# Nanobody mutations against a Clan AA aspartic protease

The target is a Clan AA aspartic protease from the TACK group, possibly a single domain of it.

Target sequence: MVVAVRLKIKTADEKEITVPAIANTGFESDKPEIIIPREVARNLGLSPKKLSAEATIEEYRGAGGKKFKAYTLKSTAKAWVVTEDREVGPVDVVLTVVYGEKDVLLSDKAIDALNLVLLKPGAGIWKFFDEPPEKTRESIKP

Starting nanobody, numbered sequentially along the chain: QVQLVESGGGLVQAEGSLRLSCLVSGDIPGFYSIGWYRQAPGKQREFVARIGFIGRLKYADSVRGRFTISKDNSKKTLYLQMGSLQPEDTAVYYCRLKGNGVYWGQGTQVTVSS

Computed backbone of the complex, before any changes:
Amino acid sequence: MVVAVRLKIKTADEKEITVPAIANTGFESDKPEIIIPREVARNLGLSPKKLSAEATIEEYRGAGGKKFKAYTLKSTAKAWVVTEDREVGPVDVVLTVVYGEKDVLLSDKAIDALNLVLLKPGAGIWKFFDEPPEKTRESIKP
Amino acid sequence: QVQLVESGGGLVQAEGSLRLSCLVSGDIPGFYSIGWYRQAPGKQREFVARIGFIGRLKYADSVRGRFTISKDNSKKTLYLQMGSLQPEDTAVYYCRLKGNGVYWGQGTQVTVSS
């Protein structure tokens, strides 16, 4: 259905988590960026108090007038894509915590920086950029 | 497939205003950004404004403060409100949606006379 990969994220404070992440080129960004949900942020030690002190806060009105908050960390995090045979990274990324989001999402710039090539995104088929043309990999299962 | 149809272009005097519309139809992806690009004769297509996946607004420096991008999800319509128009804003304006693929509209001509 979508390309999902196993992503290791490490904050500037050396907190670390490995989680499924969705590669979706519709998330356009200026720098490699990863959106994380509230639950993942908590597991990385990013409390509301820490986010207030260390992130730029934006409020938006979405469809239907619902407000949501996005917390973009001022510090740079690191990310790797982890497979059974490879670990690709680290890549410097901007972390953005979005309340109400359920998934970890890779921006188009993060997909590029992690050398991901989406071959058949709807079928979950991808490879690393440096792999032979015939190589294919499947999306991880949730 | 996603279809994008622009409207609202035309001829306007300098310092005037126009509102462009882009009607979105078809199989709209769950994750996308949507925006406006423009192309003047003999130039490369350039970014104007977009609404990102989480609703972030971005504007080209040349239009910041004069143009406003918005959308109405119930009407599946993207808008570009253009104010303080100048002759250098003359171009074909294109609606663009990016999800797992990139979709373009046919464009609408905006001509700003002095």

All structures and outcomes here are computer predictions that no experiment has checked.

## CDR1 and the target's loop around Glu28

The binder's Ser33 hydrogen-bonds to the target's Glu28 and rests against it. Would S33E improve on the incumbent, the best design so far?

Probably not; predicted binding looks far worse, and the model cannot place the binder with confidence. A larger, negative side chain beside Glu28 is likely to be both crowded and repelled. The starting design remains the incumbent.

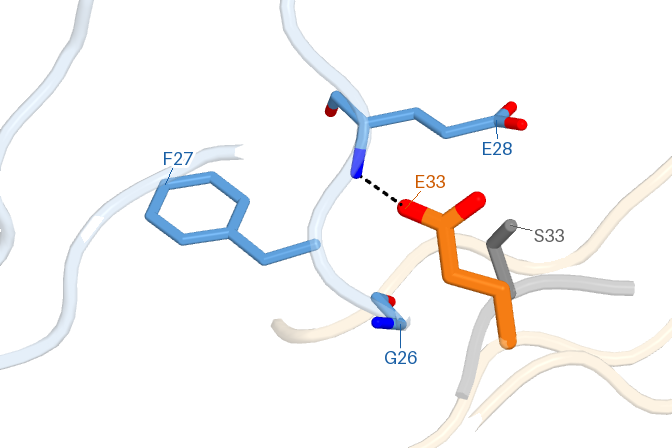
S33E near the target's Gly26, Phe27 and Glu28, with the old side chain gray, the new one orange and target residues blue. These views use one predicted model apiece and draw its polar contacts as dashes; some don't hold up in repeat predictions, and the text doesn't count them.

The binder's Phe31 lies against the target's Asn24 and Leu105. Keep or toss F31N, binding-wise?

Either, since predicted binding is about the same, and the incumbent stays. Asn31 touches only Asn24. Elsewhere, the binder's Phe53 gains the target's Phe27, while binder residues Lys98 and Asn100 lose their salt bridge to Glu28 and contact with Pro121, respectively. The aromatic ring apparently contributes little.

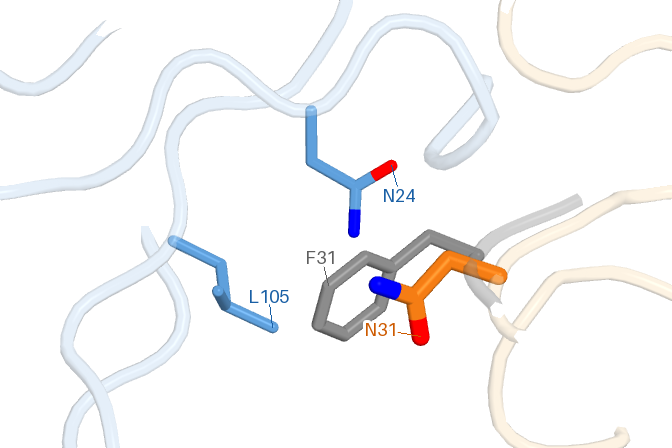
F31N beside the target's Asn24 and Leu105.

S33A removes the hydroxyl from the binder serine that hydrogen-bonds to the target's Glu28. What's the binding verdict?

Unfavorable: much weaker predicted binding, with no reliable docking. Alanine is neither bulky nor charged, so the missing hydrogen bond is the likely cause. Ser33 stays.

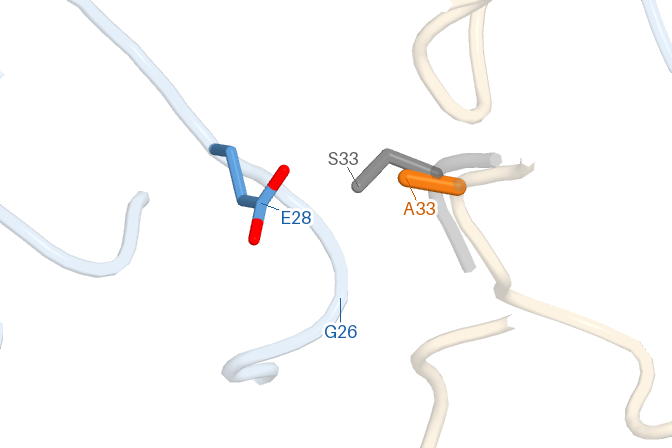
S33A beside the target's Gly26 and Glu28.

## CDR2 and the target's strands

The binder's Arg56 forms salt bridges with the target's Glu33 and Glu58 and leans on Tyr60. Does the R56L variant retain less affinity than the incumbent?

Yes, it is predicted to retain far less, and its position on the target becomes uncertain. Leucine is short and uncharged, which presumably leaves the glutamates without a partner. The mutation is dropped.

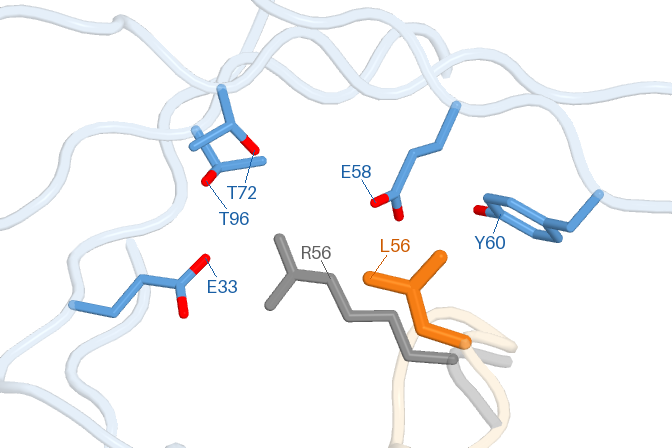
R56L with the target's Glu33, Glu58, Tyr60, Thr72 and Thr96.

The binder's Ile54 nestles against the target's Ile35 and Phe68. What verdict describes the predicted binding consequence of I54V?

Decline. Val54 only grazes Ile35, Tyr60 and Phe68, and the binder's Asn100 loses Pro121. Valine is a carbon shorter and probably underfills this hydrophobic patch, so Ile54 stays.

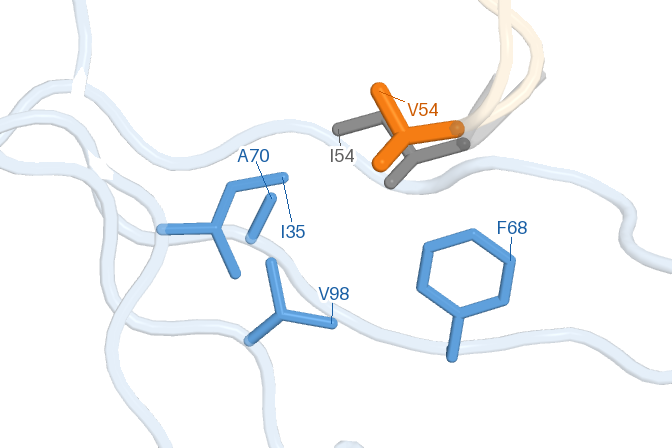
I54V among the target's Ile35, Phe68, Ala70 and Val98.

## CDR1 and CDR3 around the target's Gly26

The binder's Tyr32 just brushes the target's Gly26. Would Y32F make the binder better?

Probably not; predicted binding looks essentially unchanged. Phe32 makes the same faint contact, suggesting that the hydroxyl does little at the interface. The incumbent stands.

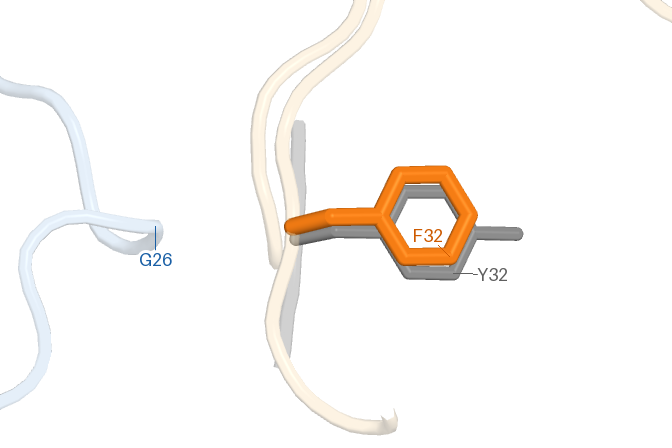
Y32F near the target's Gly26.

In CDR3, the binder's Lys98 lies along the target's Thr25 and Glu28 and forms salt bridges with Glu28 and Asp108. Keep or toss K98A?

Toss; predicted binding worsens. Ala98 only skims Thr25, Gly26 and Glu28, and the binder's Asn100 loses Pro121. Length and charge go together here, so either loss could be responsible.

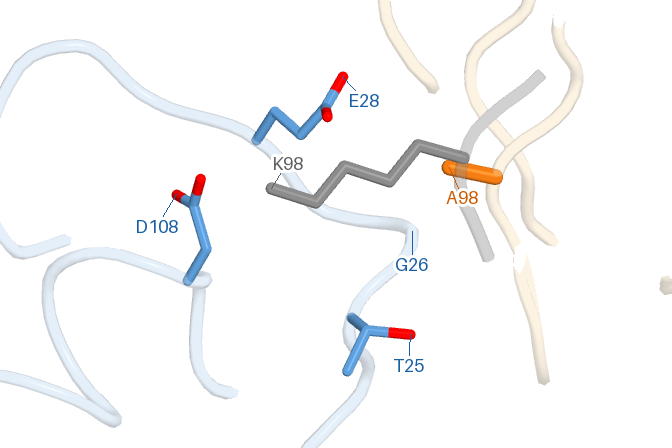
K98A with the target's Thr25, Gly26, Glu28 and Asp108.

## Binder positions 56 and 31

R56K puts lysine in place of the arginine that pairs with the target's Glu33 and Glu58 and touches Tyr60. What's the binding verdict?

Unfavorable: weaker predicted binding, so Arg56 stays. Lys56 keeps Glu58 and Tyr60 but not Glu33, and the binder's Asn100 again loses Pro121. Positive charge seems to do only part of the job, as arginine's broad tip can span carboxylates more readily than lysine's amine.

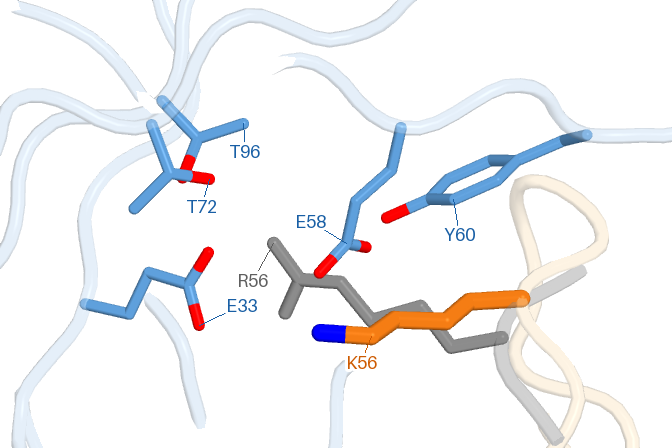
R56K with the target's Glu33, Glu58, Tyr60, Thr72 and Thr96.

F31I replaces the binder ring that touches the target's Asn24 and Leu105. Does this variant retain less affinity than the incumbent?

No, it is predicted to hold much more. Ile31 keeps both contacts and adds Gly26 and Phe27. A compact, branched hydrophobe probably fits this loop better than a flat ring does. The F31I design becomes the incumbent.

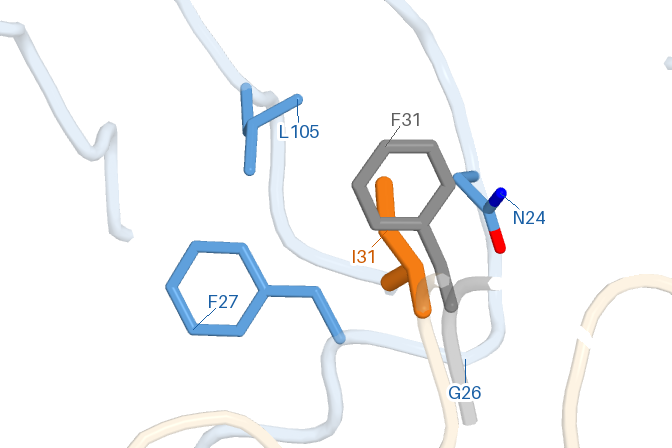
F31I among the target's Asn24, Gly26, Phe27 and Leu105.

The binder's Ile31 now sits against the target's Asn24, Gly26, Phe27 and Leu105. What does I31Q do to predicted binding?

Decline, and a steep one. Gln31 touches and hydrogen-bonds to Asn24 but gives up the other contacts. The polar bond apparently cannot replace snug nonpolar packing, and Ile31 stays.

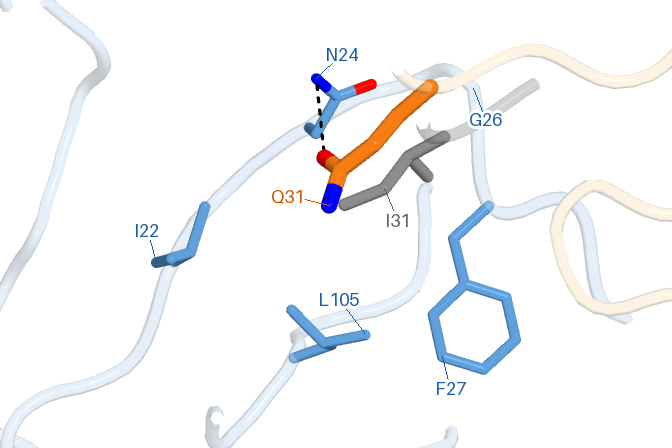
I31Q with the target's Ile22, Asn24, Gly26, Phe27 and Leu105.

In the incumbent, Arg56 bridges the target's Glu33 and Glu58 and also hydrogen-bonds to Thr72 and Thr96. Would R56W make the binder better?

Probably not; predicted binding looks far worse, and no dependable bound arrangement emerges. Tryptophan is bulky, rigid and neutral, so it is unlikely to reproduce this polar network. The incumbent is unchanged.

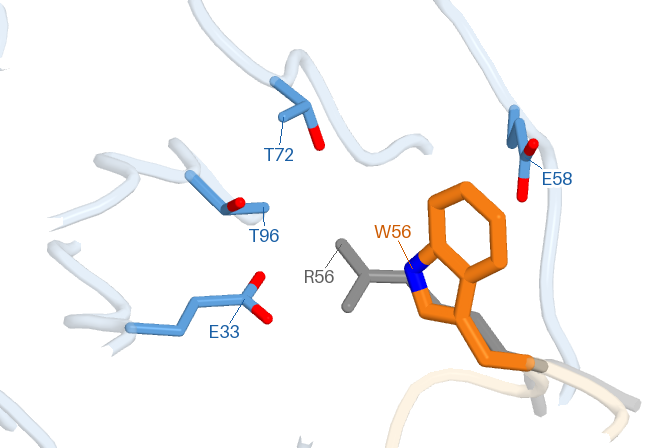
R56W with the target's Glu33, Glu58, Thr72 and Thr96.

## The backbone of CDR3 and the side chains of CDR2 and CDR3

The binder's Gly99 uses its backbone to hydrogen-bond to the target's Thr25 and to the backbone of Gly26. Keep or toss G99N?

Keep; predicted binding improves, and the design carrying F31I and G99N becomes the incumbent. Asn99 makes the same backbone bonds. The binder's Lys98 gains a hydrogen bond to Thr25 but loses its salt bridges to Glu28 and Asp108, while Asn100 gains contact with Asn24. These exchanges do not clearly explain the gain, though replacing a flexible glycine may steady the loop.

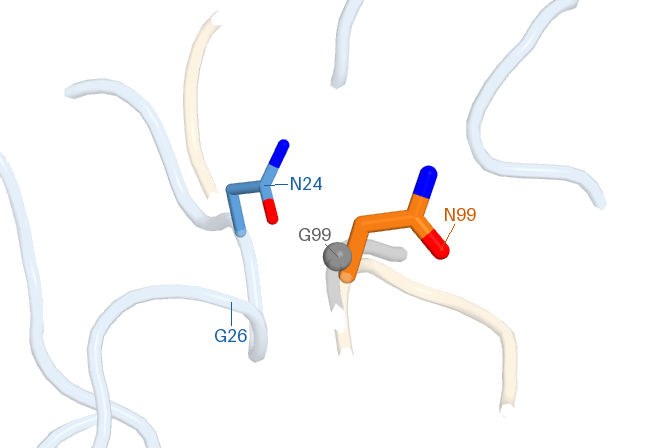
G99N near the target's Asn24 and Gly26.

The binder's Ile54 now rests on the target's Tyr60 and Phe68. What's the binding verdict on I54E?

Unfavorable: much weaker predicted binding. Glu54 keeps only Tyr60. The binder's Phe53 also loses Ile35, and Arg56 loses its hydrogen bonds to Thr72 and Thr96. A carboxylate probably suits this hydrophobic patch poorly and unsettles its neighbors, so Ile54 stays.

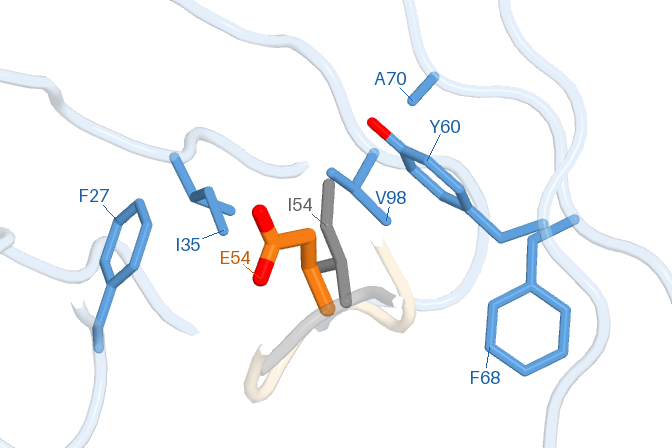
I54E among the target's Phe27, Ile35, Tyr60, Phe68, Ala70 and Val98.

The binder's Asn100 touches the target's Asn24 and Pro121 and hydrogen-bonds to the backbone of Thr25. Does the N100G variant retain less affinity than the incumbent?

Yes, far less, according to the prediction. Gly100 makes only glancing contact with Asn24 and Thr25. The binder's Lys98 loses its bond to Thr25, and Ile54 loses Phe68. Removing the side chain likely costs an anchor and loosens CDR3, so Asn100 stays.

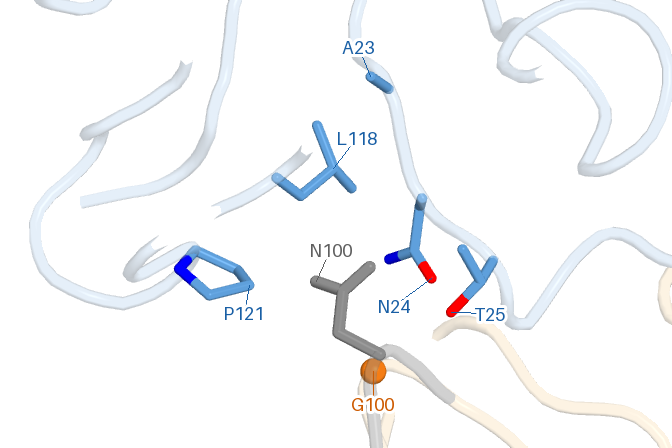
N100G with the target's Ala23, Asn24, Thr25, Leu118 and Pro121.

## CDR1 and the target's Asn24 and Leu105

In the current incumbent, Ile31 contacts the target's Asn24, Gly26 and Leu105. What verdict describes the predicted binding consequence of I31T?

Decline. Thr31 holds Asn24 and Gly26 but misses Leu105. Threonine shares isoleucine's branching, which may limit the damage, but it is shorter and more polar. Ile31 stays.

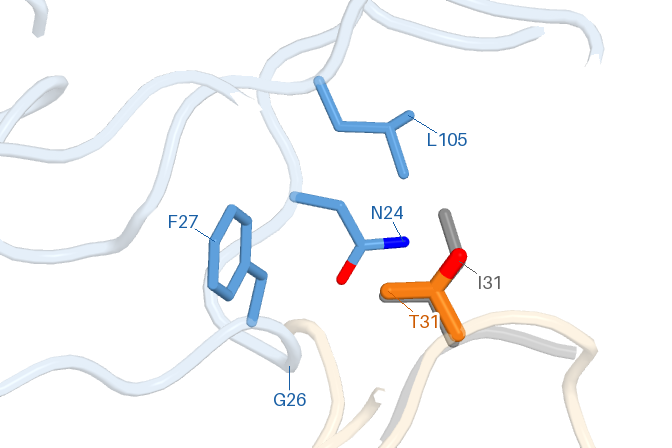
I31T with the target's Asn24, Gly26, Phe27 and Leu105.

I31D puts aspartate in place of the same isoleucine, next to the target's Asn24, Gly26 and Leu105. Would it make the binder better?

Probably not; predicted binding looks far worse. Asp31 makes only a hydrogen bond to Asn24. The binder's Lys98 and Asn100 gain hydrogen bonds with Thr25, but Ser33 loses its backbone bond to Gly26 and its packing against Glu28, and Arg56 loses Thr72. A charge in this partly nonpolar spot seems to disturb the wider fit, and the mutation is dropped.

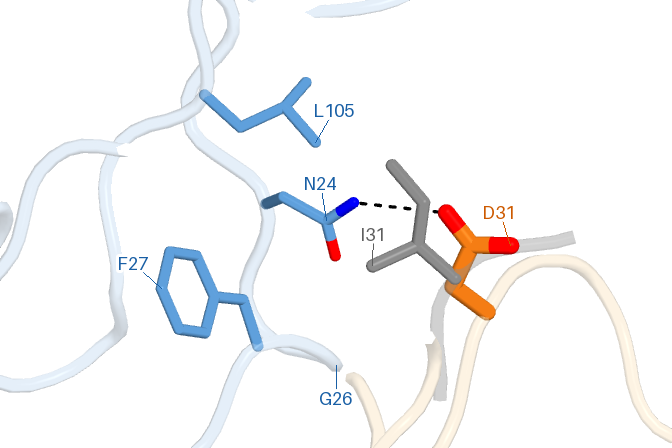
I31D with the target's Asn24, Gly26, Phe27 and Leu105.

## The whole interface

The best design carries F31I and G99N. It is predicted to bind far better than the starting nanobody, with a confidently modelled interface.

Final sequence: QVQLVESGGGLVQAEGSLRLSCLVSGDIPGIYSIGWYRQAPGKQREFVARIGFIGRLKYADSVRGRFTISKDNSKKTLYLQMGSLQPEDTAVYYCRLKNNGVYWGQGTQVTVSS

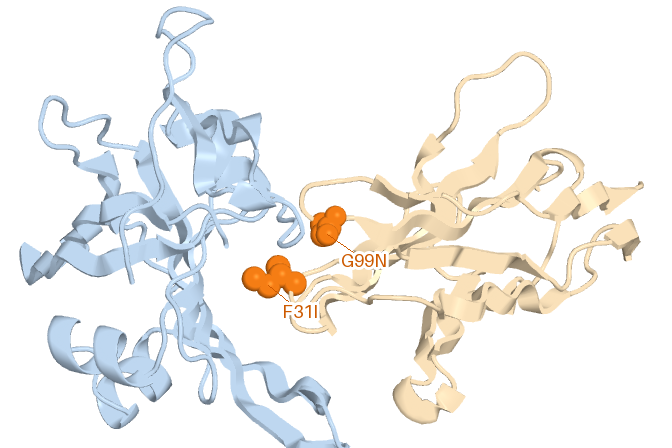
The final complex, with the target pale blue, the binder pale orange and the side chains that differ from the start as orange spheres.

Along the target's loop from Asn24 to Glu28, the predictions favor a branched hydrophobe at binder position 31 that also reaches Leu105, and a small hydrogen-bonding serine at 33 facing Glu28. In CDR3 they favor the long lysine at 98, though its salt bridges appear dispensable, and asparagine at both 99 and 100.

On the target's strands, they favor isoleucine at binder position 54 against Tyr60 and Phe68, and arginine at 56 between Glu33 and Glu58. The binder's Phe53 covers Ile35 and Leu105, Arg50 and Arg96 pair with Glu28, and Lys58 pairs with Asp30, although none of these binder residues was varied.

The predictions argue against acidic residues at binder positions 31, 33 and 54, against shortening the side chains at 33, 54, 98 and 100, and against trading Ile31 for a polar residue or Arg56 for even a lysine.